Researcher: What is the target?

Modeller: A branched-chain amino acid aminotransferase from Clostridiaceae. The site spans helices, strands and loops, mixing hydrophobic and charged side chains.

Researcher: The target sequence is MVEAILKFFMHNGNIYEINDFEKIYHELNPAIYEVIRLIDGKPLFLEEHFERLKNSAKLLNKELNISMETLRQQILKLANLNQVKDINIKIVINEFDNPNIYLYFIKSEYPNIDMYKNGVKTIIYRAVRENPNAKVIYKNLREDINRKLKETGCYEALLVNEKDEVTEGSRSNLFFIKKNKVYTAPAKDVLLGITRQKIIKICRLNDIEIIEKPIKIENLQNFDAAFITGTSPKVLPISKIDDIIYDVNNVLIRKIMELYNEEIKNYLGTVH

The starting binder, a 70-residue minibinder, is DEERRREIAEGVAEVIQLGNKVQQTGDPIDEIVLLALILNLLSQLENDETEEGKENKRILRFIRFQVFPF

In silico complex, binder last:
């Protein structure tokens, strides 16, 4: 099954029709990825995404063979050919010495206005290995999370480690607010989302205290508000975690949402 | 200790296999399961300073980053 959508994708700068994707796409390991949101035809925060892509290559003791500006022009060309302005693009790189660089659009879902106004529901999810048979454990976990998501209609699952710390969502970083302070899991315990990095910087520049420390599940009811961040959701308030209800109209969340939207607007206004 | 090492190795192998499946399918349920398993294993390995423990943590962090950049 091919995740690439629309009419065209790109391989090493060359345009191909999606019907040829399985023929041309070589799924070789190791590979590195980035997913970038296009807004008004422009790749949002390309500089940070490119830096993260470079760091991914360094984890494999490799260097990228494409410049950021070349990547930008390829993204713009592909978006124009597919006649899209607001969608996520996926970048896949493998075979670093003789690289394969793939660019293709993927199915993208963004929160609607009501979700930003009313916040989203979330559940706590804990994966515990109680059975040494790995295949049995996987099937049970899949059935469990699928049942919980169907029963609750939740937007995101928040993950808890063995130390009973809630760290991040499955596709998002997680933040809490108590009084005038913002809390998030330490950098070592989470994926370093681009939006997370922007929010931390925004807080520091606006004299909003931000504390990076472990967050125990037993203390969740002690916070006034919560939100998640990511490329697709931007800054999205949480209305509840399991049965714990949060203030989606918290003044600090709404301020952070406005500041992040201003950051986006300023970025798009300076990139042509 | 040897049994613990075997259980961790089996868990890492499971993560690798599921990571490949998620990359192929993009199944959101499998994605949640994968991340939860990674988080569980990383927590178990937090204080493991052996070379095997360090390598397992590197593999798990790489898979988490590669499958779910956000």
């Amino acid at each position: 099954m091919v995740e690439a959508i629309l009419k065209f994708f790109m391989h090493n700068g060359n345009i191909y029709e999606i019907n040829d994707f399985e023929k041309i796409y070589h799924e070789l390991n190791p590979a590195i990825y980035e997913v970038i949101r296009l807004i008004d035809g422009k790749p949002l925060f390309l500089e940070e995404h490119f830096e993260r892509l470079k760091n991914s290559a360094k984890l494999l003791n490799k260097e990228l063979n494409i410049s950021m500006e070349t990547l930008r022009q390829q993204i713009l060309k592909l978006a124009n050919l597919n006649q899209v302005k607001d969608i996520n693009i996926k970048i896949v790189i493998n075979e670093f010495d003789n690289p394969n660089i793939y660019l293709y659009f993927i199915k993208s879902e963004y929160p609607n206005i009501d979700m930003y106004k009313n916040g989203v529901k979330t559940i706590i999810y804990r994966a515990v290995r109680e059975n040494p048979n790995a295949k049995v454990i996987y099937k049970n976990l899949r059935e469990d999370i699928n049942r919980k998501l169907k029963e609750t209609g939740c937007y995101e699952a928040l993950l808890v480690n063995e130390k009973d710390e809630v760290t991040e969502g499955s596709r998002s970083n997680l933040f809490f607010i108590k009084k005038n302070k913002v809390y998030t899991a330490p950098a070592k315990d989470v994926l370093l989302g681009i939006t997370r990095q922007k929010i931390i910087k925004i807080c520091r520049l606006n004299d909003i205290e931000i504390i990076e420390k472990p967050i125990k599940i037993e203390n969740l009811q002690n916070f006034d508000a919560a939100f998640i961040t990511g490329t697709s959701p931007k800054v999205l308030p949480i209305s509840k975690i399991d049965d714990i209800i949060y203030d989606v109209n918290n003044v600090l969340i709404r301020k952070i949402m406005e500041l992040y939207n201003e950051e986006i607007k300023n970025y798009l206004g300076t990139v042509h | 200790d040897e049994e613990r090492r075997r259980e961790i190795a089996e868990g890492v192998a499971e993560v690798i296999q599921l990571g490949n499946k998620v990359q192929q399918t993009g199944d959101p349920i499998d994605e949640i399961v994968l991340l939860a398993l990674i988080l569980n294993l990383l927590s178990q390995l937090e204080n493991d300073e052996t070379e095997e423990g360090k390598e397992n943590k590197r593999i798990l962090r790489f898979i988490r980053f590669q499958v779910f950049p956000f």

Modeller: All structures and binding effects here are computed and would need experiments to confirm them.

Researcher: What about D27Q/R64N in the binder?

Modeller: Asp27 and Arg64 form salt bridges with target Arg142 and Glu168, respectively. The variant is expected to hurt, and has no reliable placement. Neutral amides probably cannot replace those charge pairs.

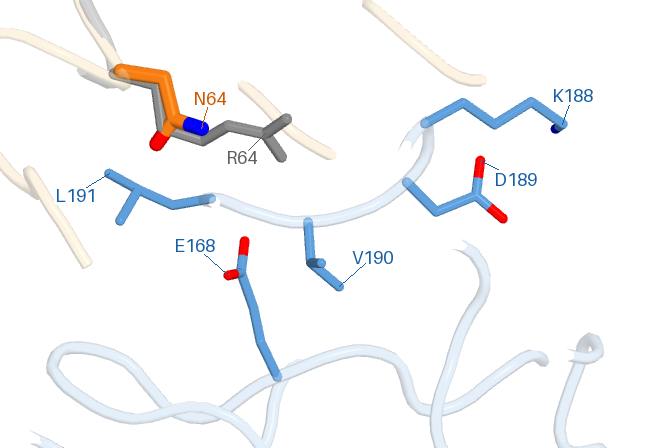
R64N overlaid on the earlier pose near target Glu168, with the old side chain gray, the new orange and target residues blue. In every panel, a dashed line is a polar contact in that particular model; the text follows the consensus of the predictions, so the two can differ.

Researcher: And I29Y/Q44H/E46L?

Modeller: Ile29 lies against target Arg142, Ile145 and Asn146, Gln44 grazes Glu162, and Glu46 pairs with Lys163. This is expected to hurt, leaving the pose uncertain. Tyrosine may be too bulky, and leucine forfeits a charge.

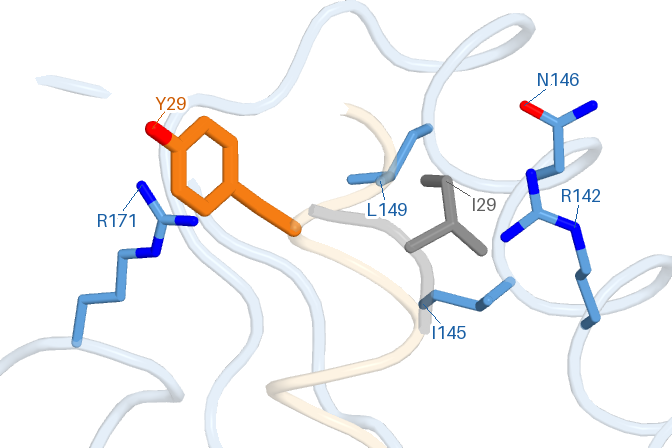
I29Y overlaid on the earlier pose near target Arg142, Ile145 and Asn146.

Researcher: How does E7L/D27M/E31L fare?

Modeller: Glu7 has no lasting contact, while Asp27 and Glu31 pair with target Arg142 and Arg171. It is expected to hurt, with no dependable pose. Hydrophobic replacements probably leave those arginines less well compensated.

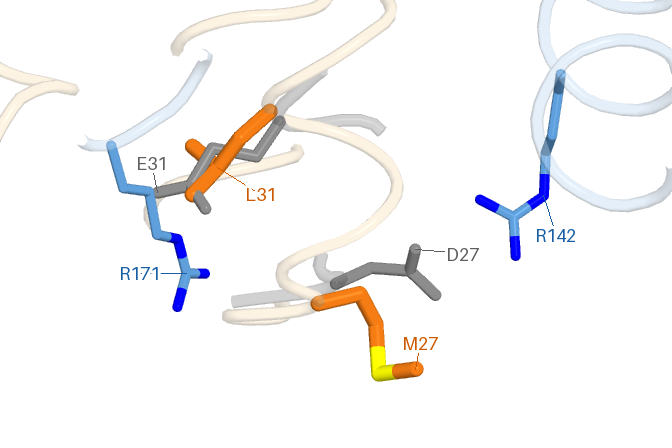
E31L and D27M overlaid on the earlier pose near target Arg142 and Arg171.

Researcher: What of P28Q/L39Q/F65L?

Modeller: Pro28 brushes target Arg171, Leu39 meets Leu159, and Phe65 rests against Arg52, Ser56 and Leu191. Together the changes are expected to help greatly, making this the running best. Gln28 hydrogen-bonds to the target's Tyr155 backbone and lies along Arg171, Gln39 adds contact with Asn161, and Leu65 keeps the same neighbours. Added polar contacts may explain the gain, though no change is isolated.

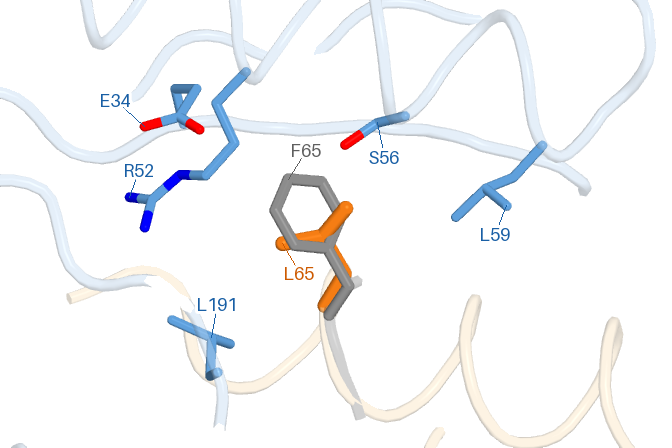
F65L beside target Arg52, Ser56 and Leu191.

Researcher: Building on that, G11A/A36L/F70Y?

Modeller: Gly11 has no steady partner, and Ala36 touches target Tyr125 and Ala127. Phe70 sits among target Arg171, Ser172, Asn173 and Leu191. The variant is expected to hurt. Ala11 skims target Ala134, Tyr70 hydrogen-bonds to Glu168, and Leu36 reaches more neighbours, but binder Ile32 loses Tyr125. The larger leucine may push that part of the helix away.

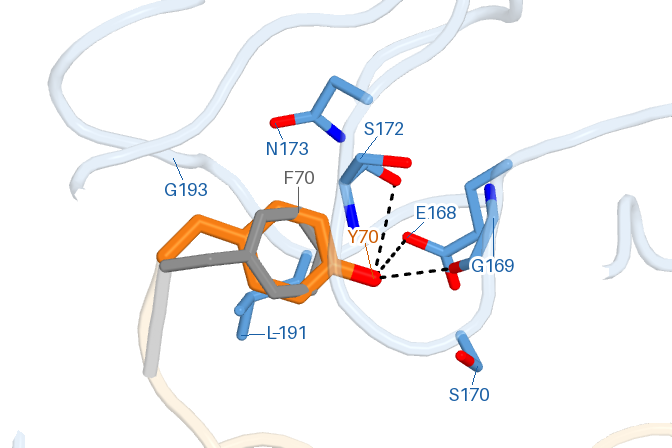
F70Y near target Glu168, Gly169 and Asn173.

Researcher: And P69N/F70Y?

Modeller: Pro69 lightly touches target Glu34, Val35 and Arg52, and Phe70 sits as before. This pair is expected to help and becomes the running best. Asn69 contacts target Val35 and bonds through its backbone to Arg52. Tyr70 keeps its backbone bonds to Arg52 and Ile194 while hydrogen-bonding to Glu168, which loses binder Arg64. Removing proline may let the tail settle. Since F70Y appears in both variants, the previous setback probably involves its companions.

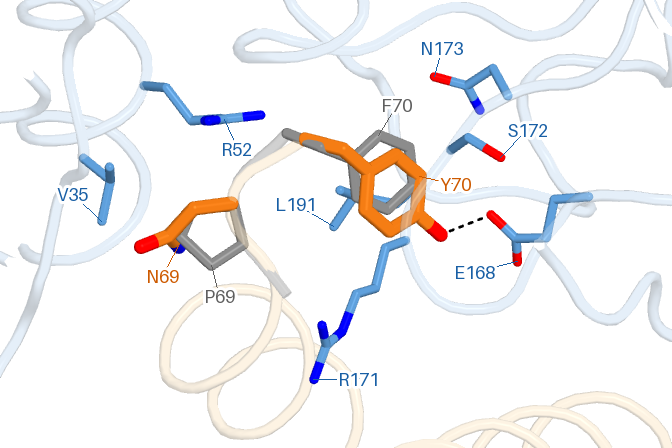
F70Y and P69N near target Val35, Arg52 and Glu168.

Researcher: What does I8T/N40L/N69E do?

Modeller: Ile8 is off the interface, Asn40 grazes target Val128 and Glu162, and Asn69 holds Val35 and Arg52. It is expected to hurt badly. Thr8 stays clear and Leu40 meets target Glu162. Glu69 gains a salt bridge to target Arg52 but sits near Glu34, so repulsion may outweigh the gain.

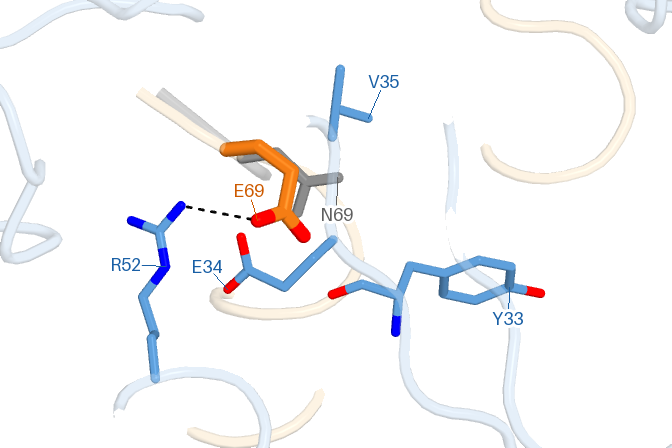
N69E beside target Glu34, Val35 and Arg52.

Researcher: Consider E31P/F62L.

Modeller: Glu31 pairs with target Arg171, and Phe62 covers Pro30, Ile32, Leu59 and Leu60. These changes are expected to hurt severely, and no trustworthy pose emerges. Proline removes the charge and may distort the helix, while leucine may cover too little of the hydrophobic patch.

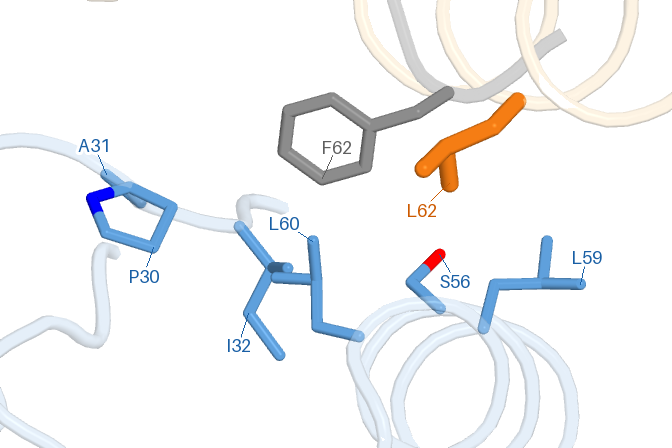
F62L near target Pro30, Ile32, Leu59 and Leu60.

Researcher: And Q23V/Q66F?

Modeller: Both glutamines touch target Tyr33. Gln23 hydrogen-bonds to it, and Gln66 to the Ala31 backbone. The variant is expected to hurt a great deal. Val23 still touches target Tyr33 and gains a backbone bond to Lys90, while Phe66 leans on Ala31. Losing both side-chain hydrogen bonds is a plausible cause.

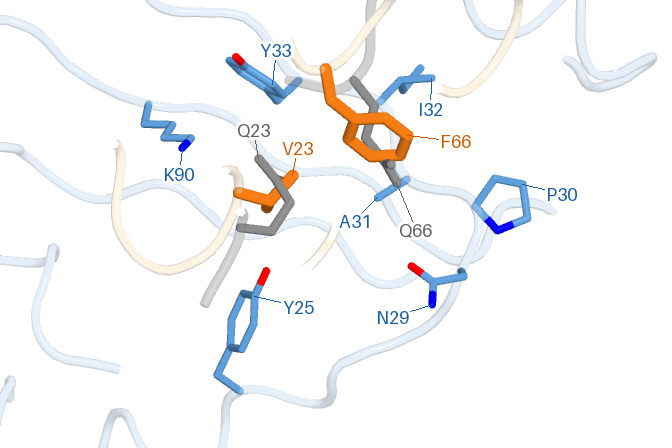
Q66F and Q23V near target Ala31, Tyr33 and Lys90.

Researcher: How about Q28Y/I32H/F62E?

Modeller: Gln28 lies along target Arg171. Binder Ile32 nestles among target Tyr125, Ile145, Ala157 and Ser170, and Phe62 covers its patch. This is expected to hurt heavily, with no settled pose. Histidine and glutamate probably suit these largely hydrophobic surfaces poorly.

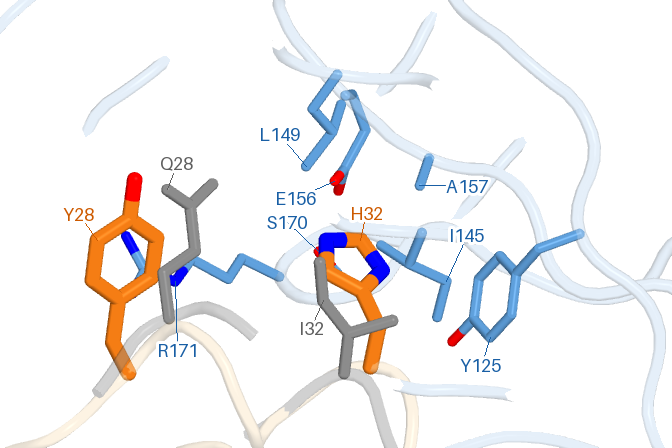
I32H and Q28Y overlaid on the earlier pose near target Tyr125, Ile145 and Arg171.

Researcher: What about E14Q/L37Y?

Modeller: Glu14 touches target Ala134 and Lys135, and Leu37 touches Ile137. The pair is expected to hurt. Gln14 keeps only target Ala134, Tyr37 shifts to Leu141, and binder Ile32 loses its backbone bond to Tyr125. The bulkier ring may unsettle the helix.

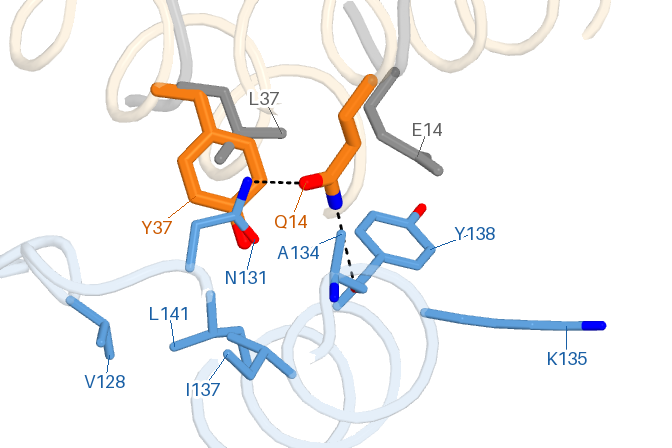
E14Q and L37Y near target Ala134, Lys135, Ile137 and Leu141.

Researcher: And E14Q/D27A/L35I?

Modeller: Glu14 sits as before, Asp27 pairs with target Arg142, and Leu35 meets Glu168 and Ser170. This is expected to hurt substantially. Gln14 again loses target Lys135, Ala27 merely brushes Arg171, and Ile35 trades Glu168 for Leu159. The lost salt bridge is a suspect, since every variant replacing Asp27 so far fares worse, though always with other changes.

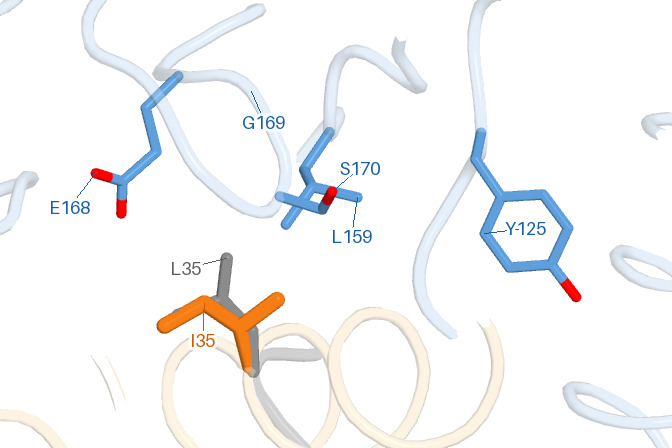
L35I near target Leu159, Glu168 and Ser170.

Researcher: What happens with E10K/K21Q/D30Y?

Modeller: Glu10 has no regular partner. Lys21 and Asp30 hydrogen-bond to target Tyr138, and Asp30 also pairs with Arg142. The variant is expected to hurt sharply. Lys10 bonds to the target's Pro132 backbone, Gln21 loses contact, and Tyr30 hydrogen-bonds to Arg142. That probably cannot make up for the salt bridge and both Tyr138 bonds.

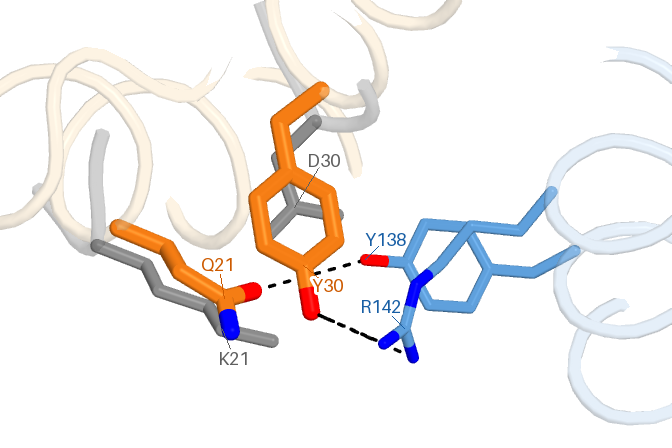
D30Y and K21Q beside target Tyr138 and Arg142.

Researcher: And Q23Y/D30V/Y70Q?

Modeller: Gln23 bonds to target Tyr33, Asp30 to Tyr138 and Arg142, and Tyr70 to Glu168 from its pocket. It is expected to hurt badly, and the binder cannot be placed reliably. Losing the aspartate's charge and the terminal ring together probably weakens separate anchors.

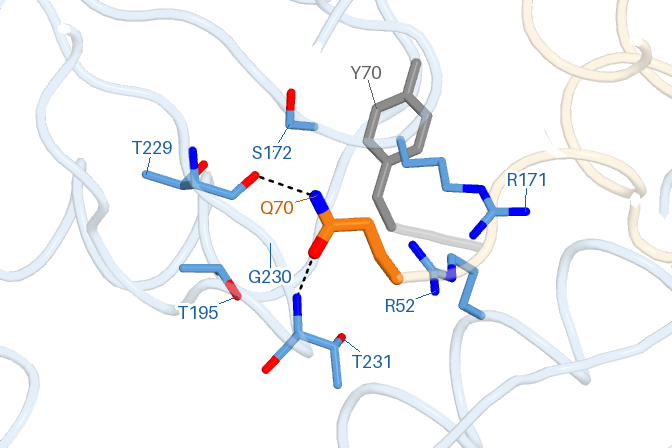
Y70Q near target Arg52, Arg171 and Ser172.

Researcher: What of Q24K/I29V/V33L?

Modeller: Gln24 grazes target Glu27. Ile29 meets target Arg142, Ile145 and Asn146, and Val33 meets Tyr138, Leu141 and Arg142. The variant is expected to help and becomes the running best. Lys24 and Val29 keep the same partners, while Leu33 also reaches target Tyr125 and Ile145. Fuller hydrophobic packing may be responsible. Binder Ile32 loses its backbone bond to Tyr125 here too, so that bond seems dispensable.

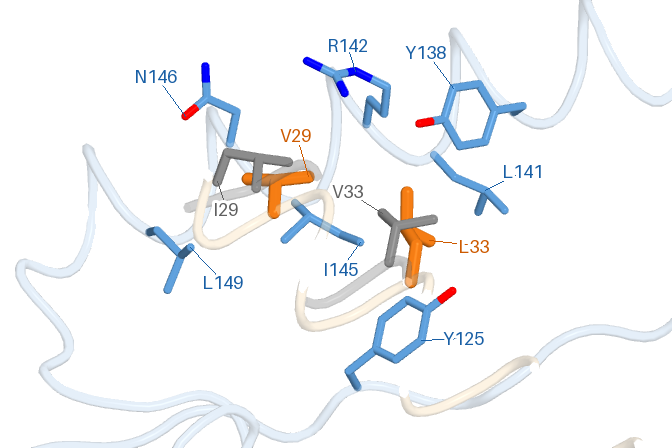
V33L and I29V near target Tyr125, Leu141, Arg142 and Ile145.

Researcher: Which design is best overall?

Modeller: This one, carrying P28Q/L39Q/F65L, P69N/F70Y and Q24K/I29V/V33L. It is predicted to bind far better than the start, with a confidently modelled interface.

Its sequence is DEERRREIAEGVAEVIQLGNKVQKTGDQVDEILLLALIQNLLSQLENDETEEGKENKRILRFIRLQVFNY

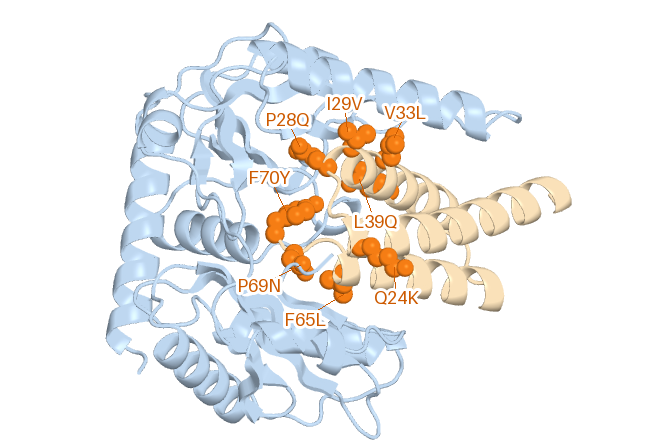
The final complex, with the target pale blue, the binder pale orange and side chains differing from the start as orange spheres.

Researcher: What does this target want from a binder?

Modeller: The changes come in groups, so individual preferences are inferences. The predictions favor aliphatic side chains at binder positions 29, 32 and 33, around target Ile145, with Ala36 staying small and Phe62 covering target Leu59 and Leu60. They favor keeping acids at 27, 30 and 31, near target Arg142 and Arg171.

Glutamines suit binder positions 23 and 66 by target Tyr33 and Ala31, 28 by Glu156 and Ser170, and 39 by Thr167 and Glu168. At the tail, the predictions favor neutral Asn69 and aromatic Tyr70, whose backbones hold target Arg52 and whose tyrosine hydroxyl can reach Glu168.

They disfavor large rings at binder positions 29 and 37, proline at 31, polar replacements at 32 and 62, and an acid at 69 beside target Glu34.